# Fitting a minibinder to the aromatic and basic loops of SRP19

The site on the signal recognition particle 19 kDa protein (SRP19) from Thermoprotei posed a mixed chemical problem. It was built largely of loops in which tryptophans and tyrosines lay among arginines and lysines, so a partner had to cover aromatic rings while accommodating positive charge. None of these binders was made or assayed, and all structures and outcomes were computed.

Target sequence: MGGSKRVVVVWPQYLDLTLPRRLGRKLPKNYSVAKPTLDELVSACKELKLECVAERDAKYCRTWYLGGSGRIIIHVSDDVRKLDLLKALSNKIRELRAMSSRSLPRSER

Starting minibinder, 77 residues: GVRVRIFRDKDNIAIEIRKRGKRINIPARREERGGRTTYLVSPPQEYPEDEDDPPYKPLKSRISEREFLERIRRLLQ

The predicted pose of the binder on its target:
């Protein structure tokens, strides 16, 4: 056992470039993506080979009155920094969007 | 000290109070009934300040504006 484990909660709002930090964004806009969905977070988590569980009915506390729901709960080792995890998820969502929006996978370019 | 943050869209409200290493979330919806302002609320939720952001708890109870403001006032002390 290389270290202890912990649980990190990730709300889509944390990565959302369309939101100000006051409404939940935790990354600088240049590391963020527009309106990430729960399904995109789940897909990114799988691509990063992380152990995670989706809670589809949960609503973010600051914006409970807005549309959308869901969060993911990720099991990581204690030495994983939350900010690095959020950046990795955001970057993976960008990669997945680039692949689905178009043409050939990015690796062929 | 004590910090208060209010998040709202018209009558839909989320109040966050931070004090003494704790965070208290108070979701509410302001409503008019018979010429009086009332608030639909959920029980106050308290969390350690360093915990990840908690989920919203559904609104369950209606209280008077006086009761709502007094509740907030007590939490700020």

The binder met this surface in two ways. Its strands faced target Arg22, Leu23, Arg62, Trp64 and Tyr65, while its loop segment from Asp52 to Leu59 ran past target Trp11, Tyr14, Lys59 and Tyr60. This design served as the initial running best.

## Trial 1: L59M

The loop change L59M was predicted to be deleterious. Methionine lay against target Trp64, as leucine had, and binder Arg29 also reached that ring, but binder Arg23 came near the likewise positive target Lys26. That repulsion, or methionine's greater flexibility, may have been the cost.

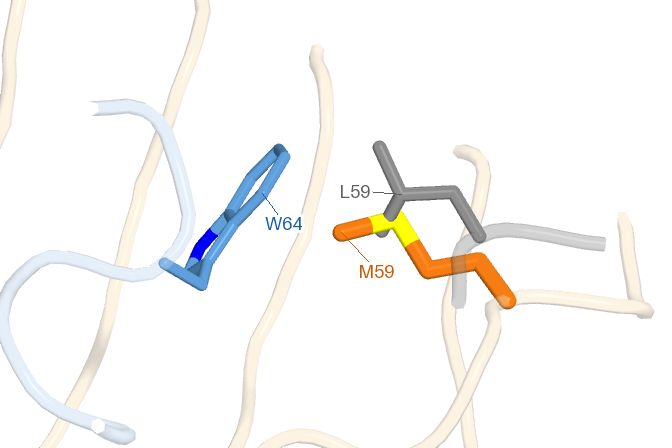
L59M beside target Trp64, with the old side chain in gray, the new one in orange and the target in blue. Dashes in these pictures mark polar contacts in a single prediction; a bond that most other predictions lack is treated as absent in the text.

## Trial 2: D53W and P55S

The calculation disfavored the loop pair D53W and P55S. Binder Asp53 had hydrogen-bonded to target Trp11, Tyr14 and Tyr60 and formed a salt bridge with Lys26; tryptophan traded this network for contact with target Val9. Binder Ser55 stayed on target Trp11 but exchanged Arg71 for Ala58. Either change could have been responsible.

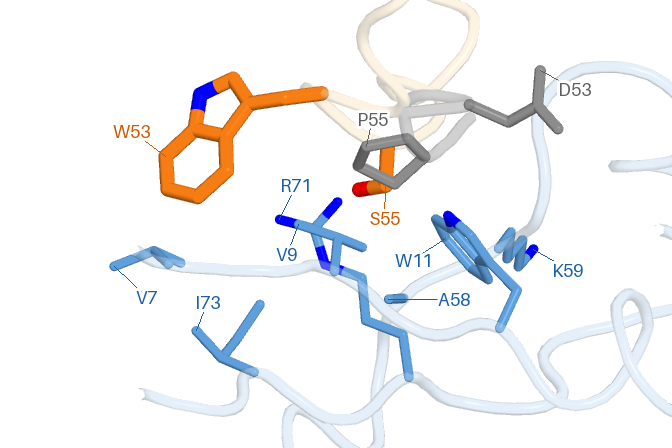
D53W and P55S near target Val9, Trp11, Ala58 and Arg71, with the old binder superposed on the new pose.

## Trial 3: D9N and P54S

D9N with P54S was predicted to be strongly deleterious. In the first strand, Asn9 still rested on target Tyr65 and added a hydrogen bond to its backbone, while binder Arg8 lost its backbone hydrogen bond to that tyrosine. Loop position 54 only grazed the target with either residue. Losing a negative charge or loosening the loop might have mattered.

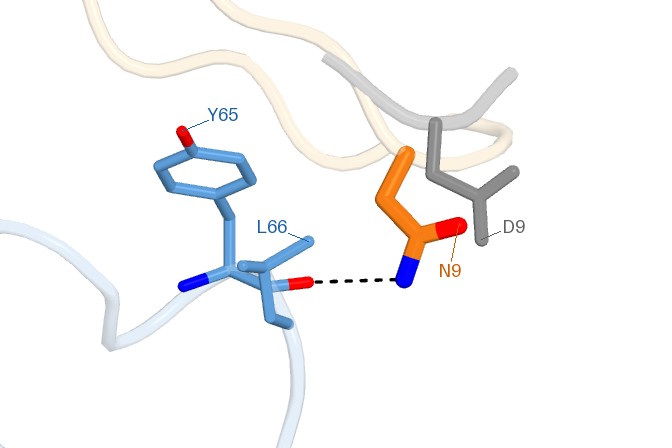
D9N near target Tyr65 and Leu66, with the old binder superposed on the new pose.

## Trial 4: F7Y

F7Y, in the first strand, was predicted to be neutral and was not kept. Tyrosine covered target Arg22, Leu23 and Arg62 just as phenylalanine had, suggesting that the ring did the work and the hydroxyl added little.

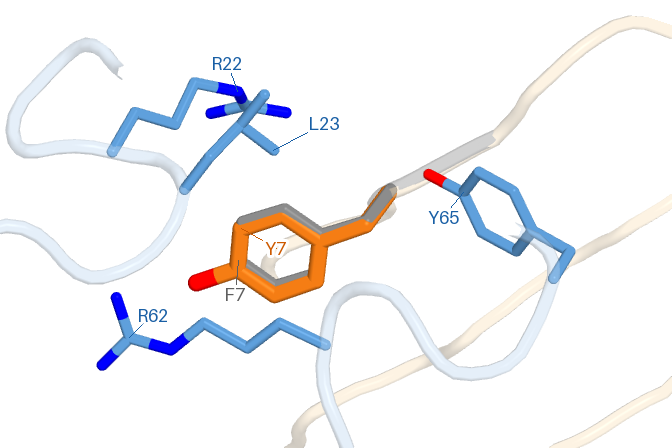
F7Y among target Arg22, Leu23, Arg62 and Tyr65.

## Trial 5: F7L and D53K

Combining F7L with D53K was heavily disfavored by the calculation. The binder could not be placed reliably, so its new contacts were unknown. Leucine removed the ring facing the target arginines, and lysine reversed a charge that had paired with target Lys26; both were plausible liabilities.

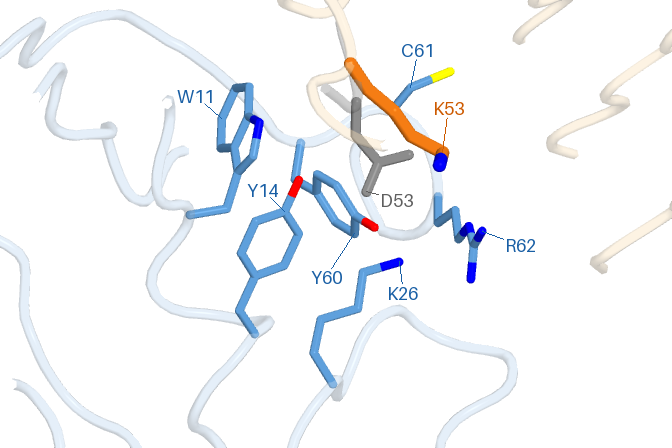
D53K with target Trp11, Tyr14, Lys26 and Tyr60.

## Trial 6: E16Y and D53P

E16Y with D53P was predicted to be beneficial, and the pair entered the running best. In the second strand, Tyr16 replaced a salt bridge to target Arg62 with packing against it. In the loop, Pro53 gave up aspartate's bonds to target Tyr14, Tyr60 and Lys26, but kept the backbone hydrogen bond to Trp11 and nestled against Trp11, Tyr60 and Cys61.

Binder Asp52 took over hydrogen bonding to target Tyr14. Proline may thus have stiffened the loop while its neighbor supplied the polar contact, although the gain could not be assigned to either change alone.

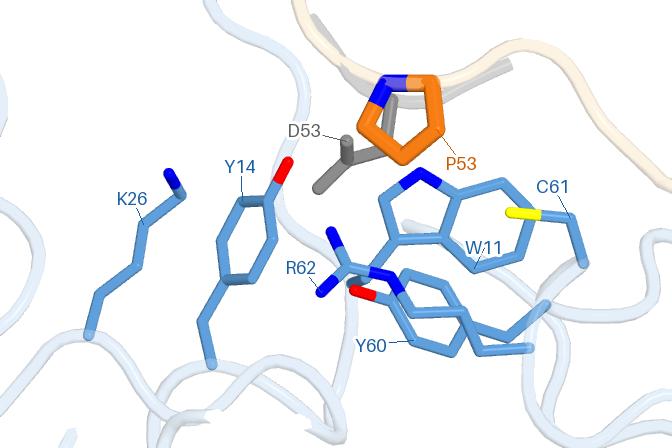
D53P with target Trp11, Tyr14, Lys26, Tyr60 and Cys61.

## Trial 7: F7W and P27W

The strand changes F7W and P27W were predicted to be severely deleterious. Binder Phe7 had fitted against target Arg22, Leu23 and Arg62, and binder Pro27 against target Trp64. No trustworthy complex emerged with the tryptophans, perhaps because one or both were too bulky.

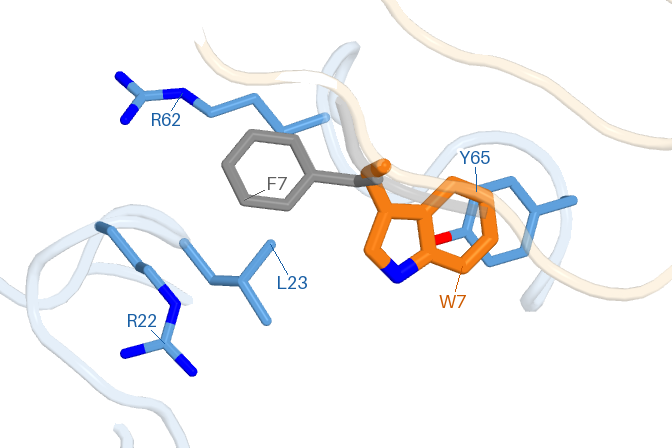
F7W near target Arg22, Leu23 and Arg62, with the variant superposed on the earlier design's pose.

## Trial 8: A28I

The calculation strongly disfavored A28I, in the third strand. Both residues merely brushed target Trp64, and the only contact lost was the packing of binder Pro53 against target Trp11. The contacts did not explain so large a penalty.

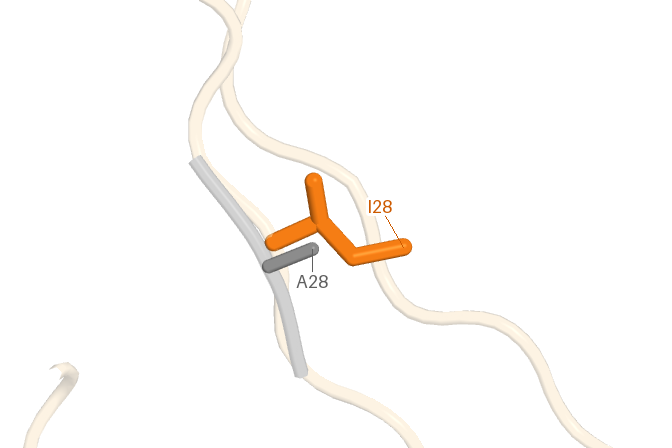
A28I, with no target residue near enough to be drawn.

## Trial 9: F7V

F7V was predicted to be highly deleterious, and it left the binder's placement uncertain. Valine suits a strand, but it was probably too short to span target Arg22, Leu23 and Arg62, and it offered no flat face for the arginines to lie against.

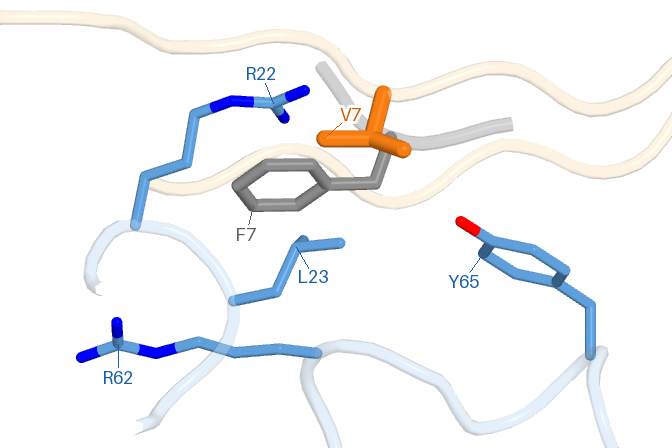
F7V among target Arg22, Leu23, Arg62 and Tyr65.

## Trial 10: P54L

P54L was sharply disfavored by the calculation. Binder Pro54 had made only glancing contact with the target, yet the leucine variant had no dependable docking arrangement. Proline restricts the backbone, so its role may have been to shape the loop for its neighbors.

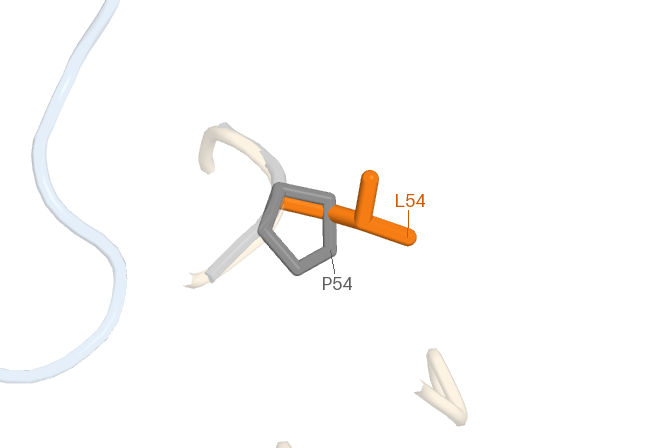
P54L, with no target residue within drawing distance.

## Trial 11: Y56I

The loop change Y56I was favored by the calculation and joined E16Y and D53P in the running best. Isoleucine preserved the main-chain hydrogen bond with target Lys59 and the packing against Lys59 and Trp64, and it also reached Cys61. A compact, branched side chain apparently fitted this spot better than a ring, even though binder Pro53 no longer leaned on target Trp11.

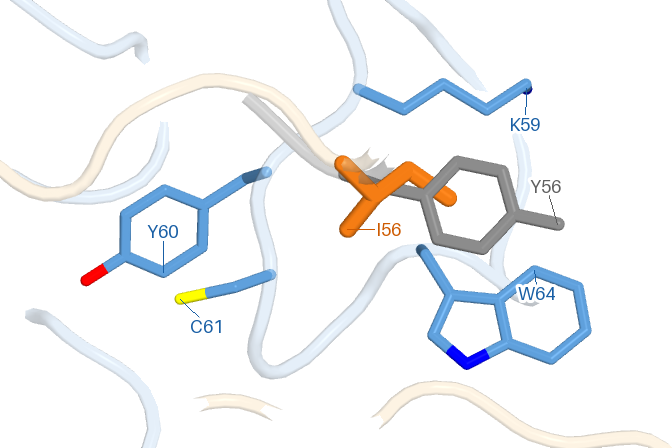
Y56I with target Lys59, Tyr60, Cys61 and Trp64.

## Trial 12: D9N and D52Y

D9N with D52Y was predicted to be strongly deleterious. Binder Asn9 remained against target Tyr65. In the loop, Tyr52 lay along target Val8, Val9 and Lys82, but lost aspartate's hydrogen bond to Tyr14 and replaced the Lys82 salt bridge with a hydrogen bond. Each change removed an acid facing a basic target, and either could have contributed.

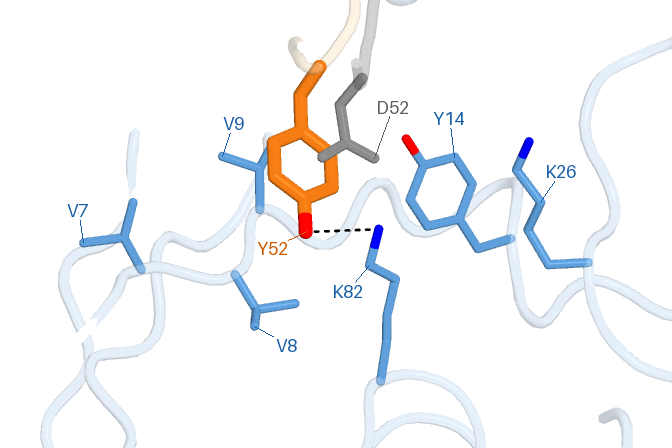
D52Y with target Val8, Val9, Tyr14 and Lys82.

## Trial 13: P54D

The calculation disfavored P54D. Like proline, aspartate hardly reached target Trp11 and Arg71, and it formed no salt bridge. Binder Arg8 lost its backbone hydrogen bond to target Tyr65, and binder Arg23 approached target Lys26, as might happen if a looser loop shifted the binder.

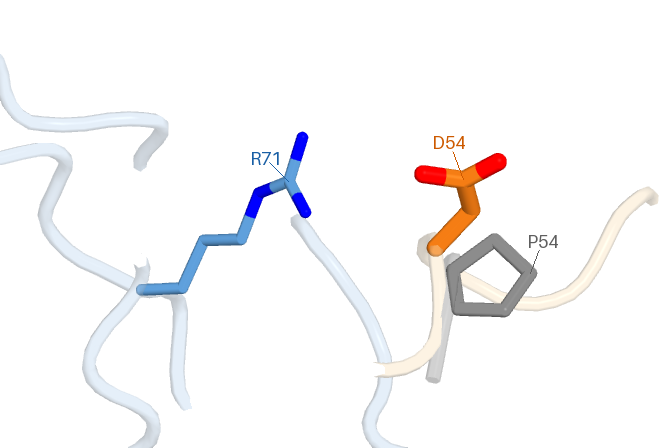
P54D near target Arg71.

## Trial 14: N25K

N25K, in the third strand, was predicted to be severely deleterious. Binder Asn25 had rested against target Cys61, whereas the lysine variant could not be docked with confidence. A longer, positive side chain may have been hard to accommodate on this basic surface.

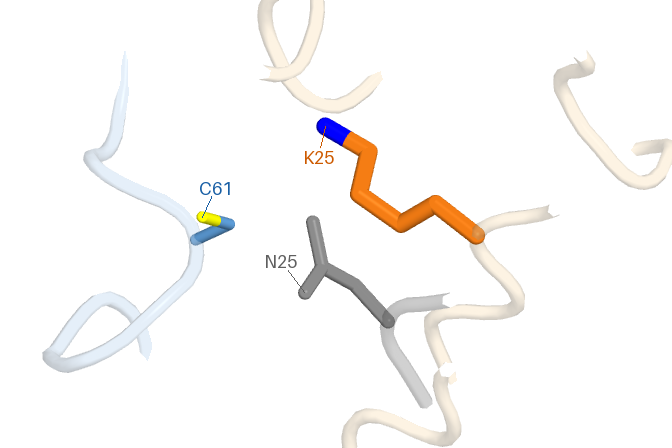
N25K beside target Cys61.

## Trial 15: P55E

The loop change P55E was heavily disfavored by the calculation. Glutamate retained proline's contacts with target Trp11 and Ala58, but lost Arg71 and came near the target's own Glu55. Binder Arg8 also lost its bond to target Tyr65, and binder Ile56 its packing against target Lys59. Charge repulsion and a freer backbone were both possible causes.

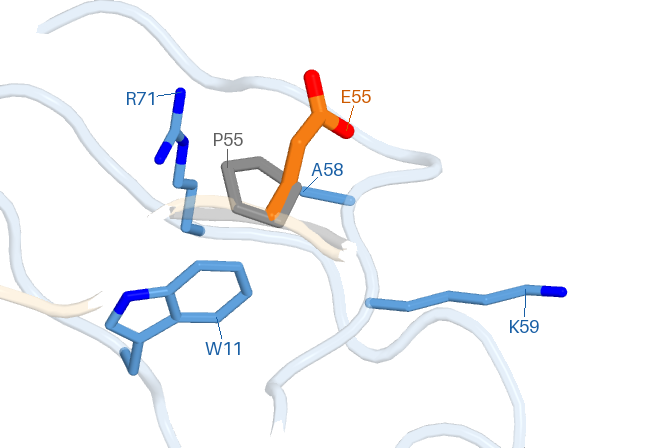
P55E with target Trp11, Ala58, Lys59 and Arg71.

## Trial 16: P53G

P53G was predicted to be highly deleterious. Glycine lost the backbone hydrogen bond to target Trp11 and the packing against Tyr60 and Cys61. Binder Asp52 switched from target Val9 and Lys82 to Lys26 and Tyr60, suggesting that the more flexible loop had rearranged.

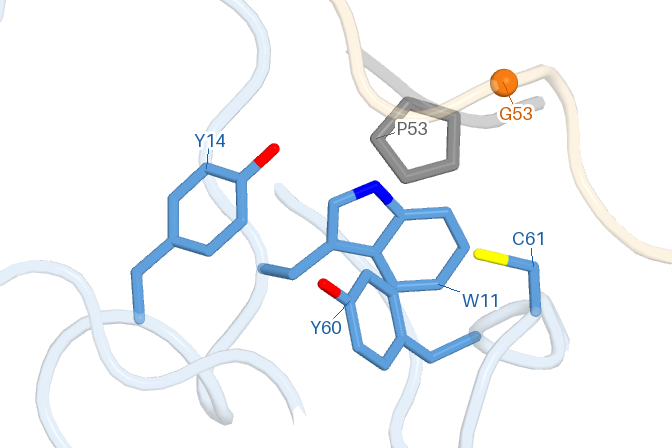
P53G with target Trp11, Tyr14, Tyr60 and Cys61.

## Trial 17: Y16V and P55E

Y16V with P55E was disfavored by the calculation. Binder Val16 lost hold of target Arg62, and binder Glu55 again sat near target Glu55. The penalty was milder than for P55E alone, which the contacts did not explain, so this trial did not establish a need for tyrosine at position 16.

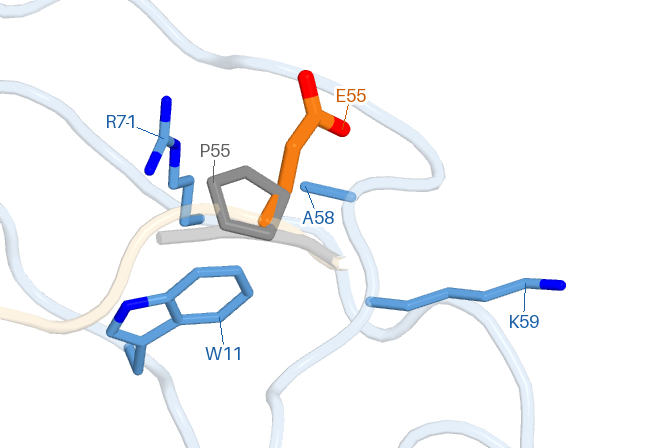
P55E near target Trp11, Ala58, Lys59 and Arg71.

## Trial 18: P58K and L69I

P58K in the loop and L69I in the helix were together predicted to be deleterious. Neither position engaged the target consistently, before or after, so the cause may have lain in the binder's own fold or its added positive charge.

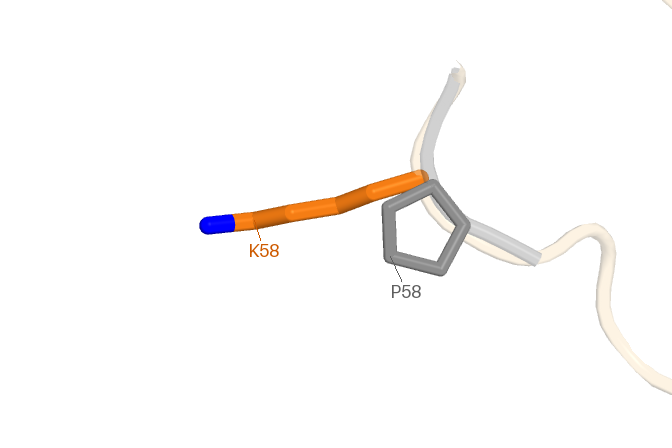
P58K, with no target residue close enough to appear.

## The final design and what the target wants

The best design came from trial 11 and carried E16Y, D53P and Y56I. The calculation strongly favored it over the start, and its interface was predicted with confidence.

Final sequence: GVRVRIFRDKDNIAIYIRKRGKRINIPARREERGGRTTYLVSPPQEYPEDEDPPPIKPLKSRISEREFLERIRRLLQ

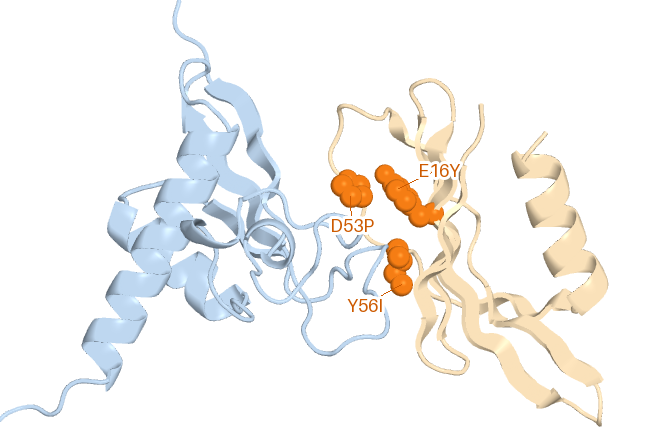
The final complex, with the target in pale blue, the binder in pale orange and side chains that differ from the start as orange spheres.

On the binder's strands, the predictions favor phenylalanine or tyrosine at position 7, covering target Arg22, Leu23 and Arg62. Binder Tyr16 adds packing against target Arg62, though it was favored only in company with Pro53. Binder Asn12, Pro27 and Leu59 gather around target Trp64, while backbone hydrogen bonds from binder Arg8 and Ile13 hold target Tyr65 and Trp64, respectively.

In the binder's loop, the predictions favor an acid at 52 for target Tyr14 and Lys82, prolines at 53 through 55 around target Trp11, and isoleucine at 56 against target Lys59, Cys61 and Trp64. They argue against replacing those prolines, even the one that scarcely meets the target, and against valine at 7, lysine at 25 or isoleucine at 28. Overall, they favor a binder that lays rings against the target's arginines and offers a stiff, compact, largely nonpolar loop to its aromatic residues.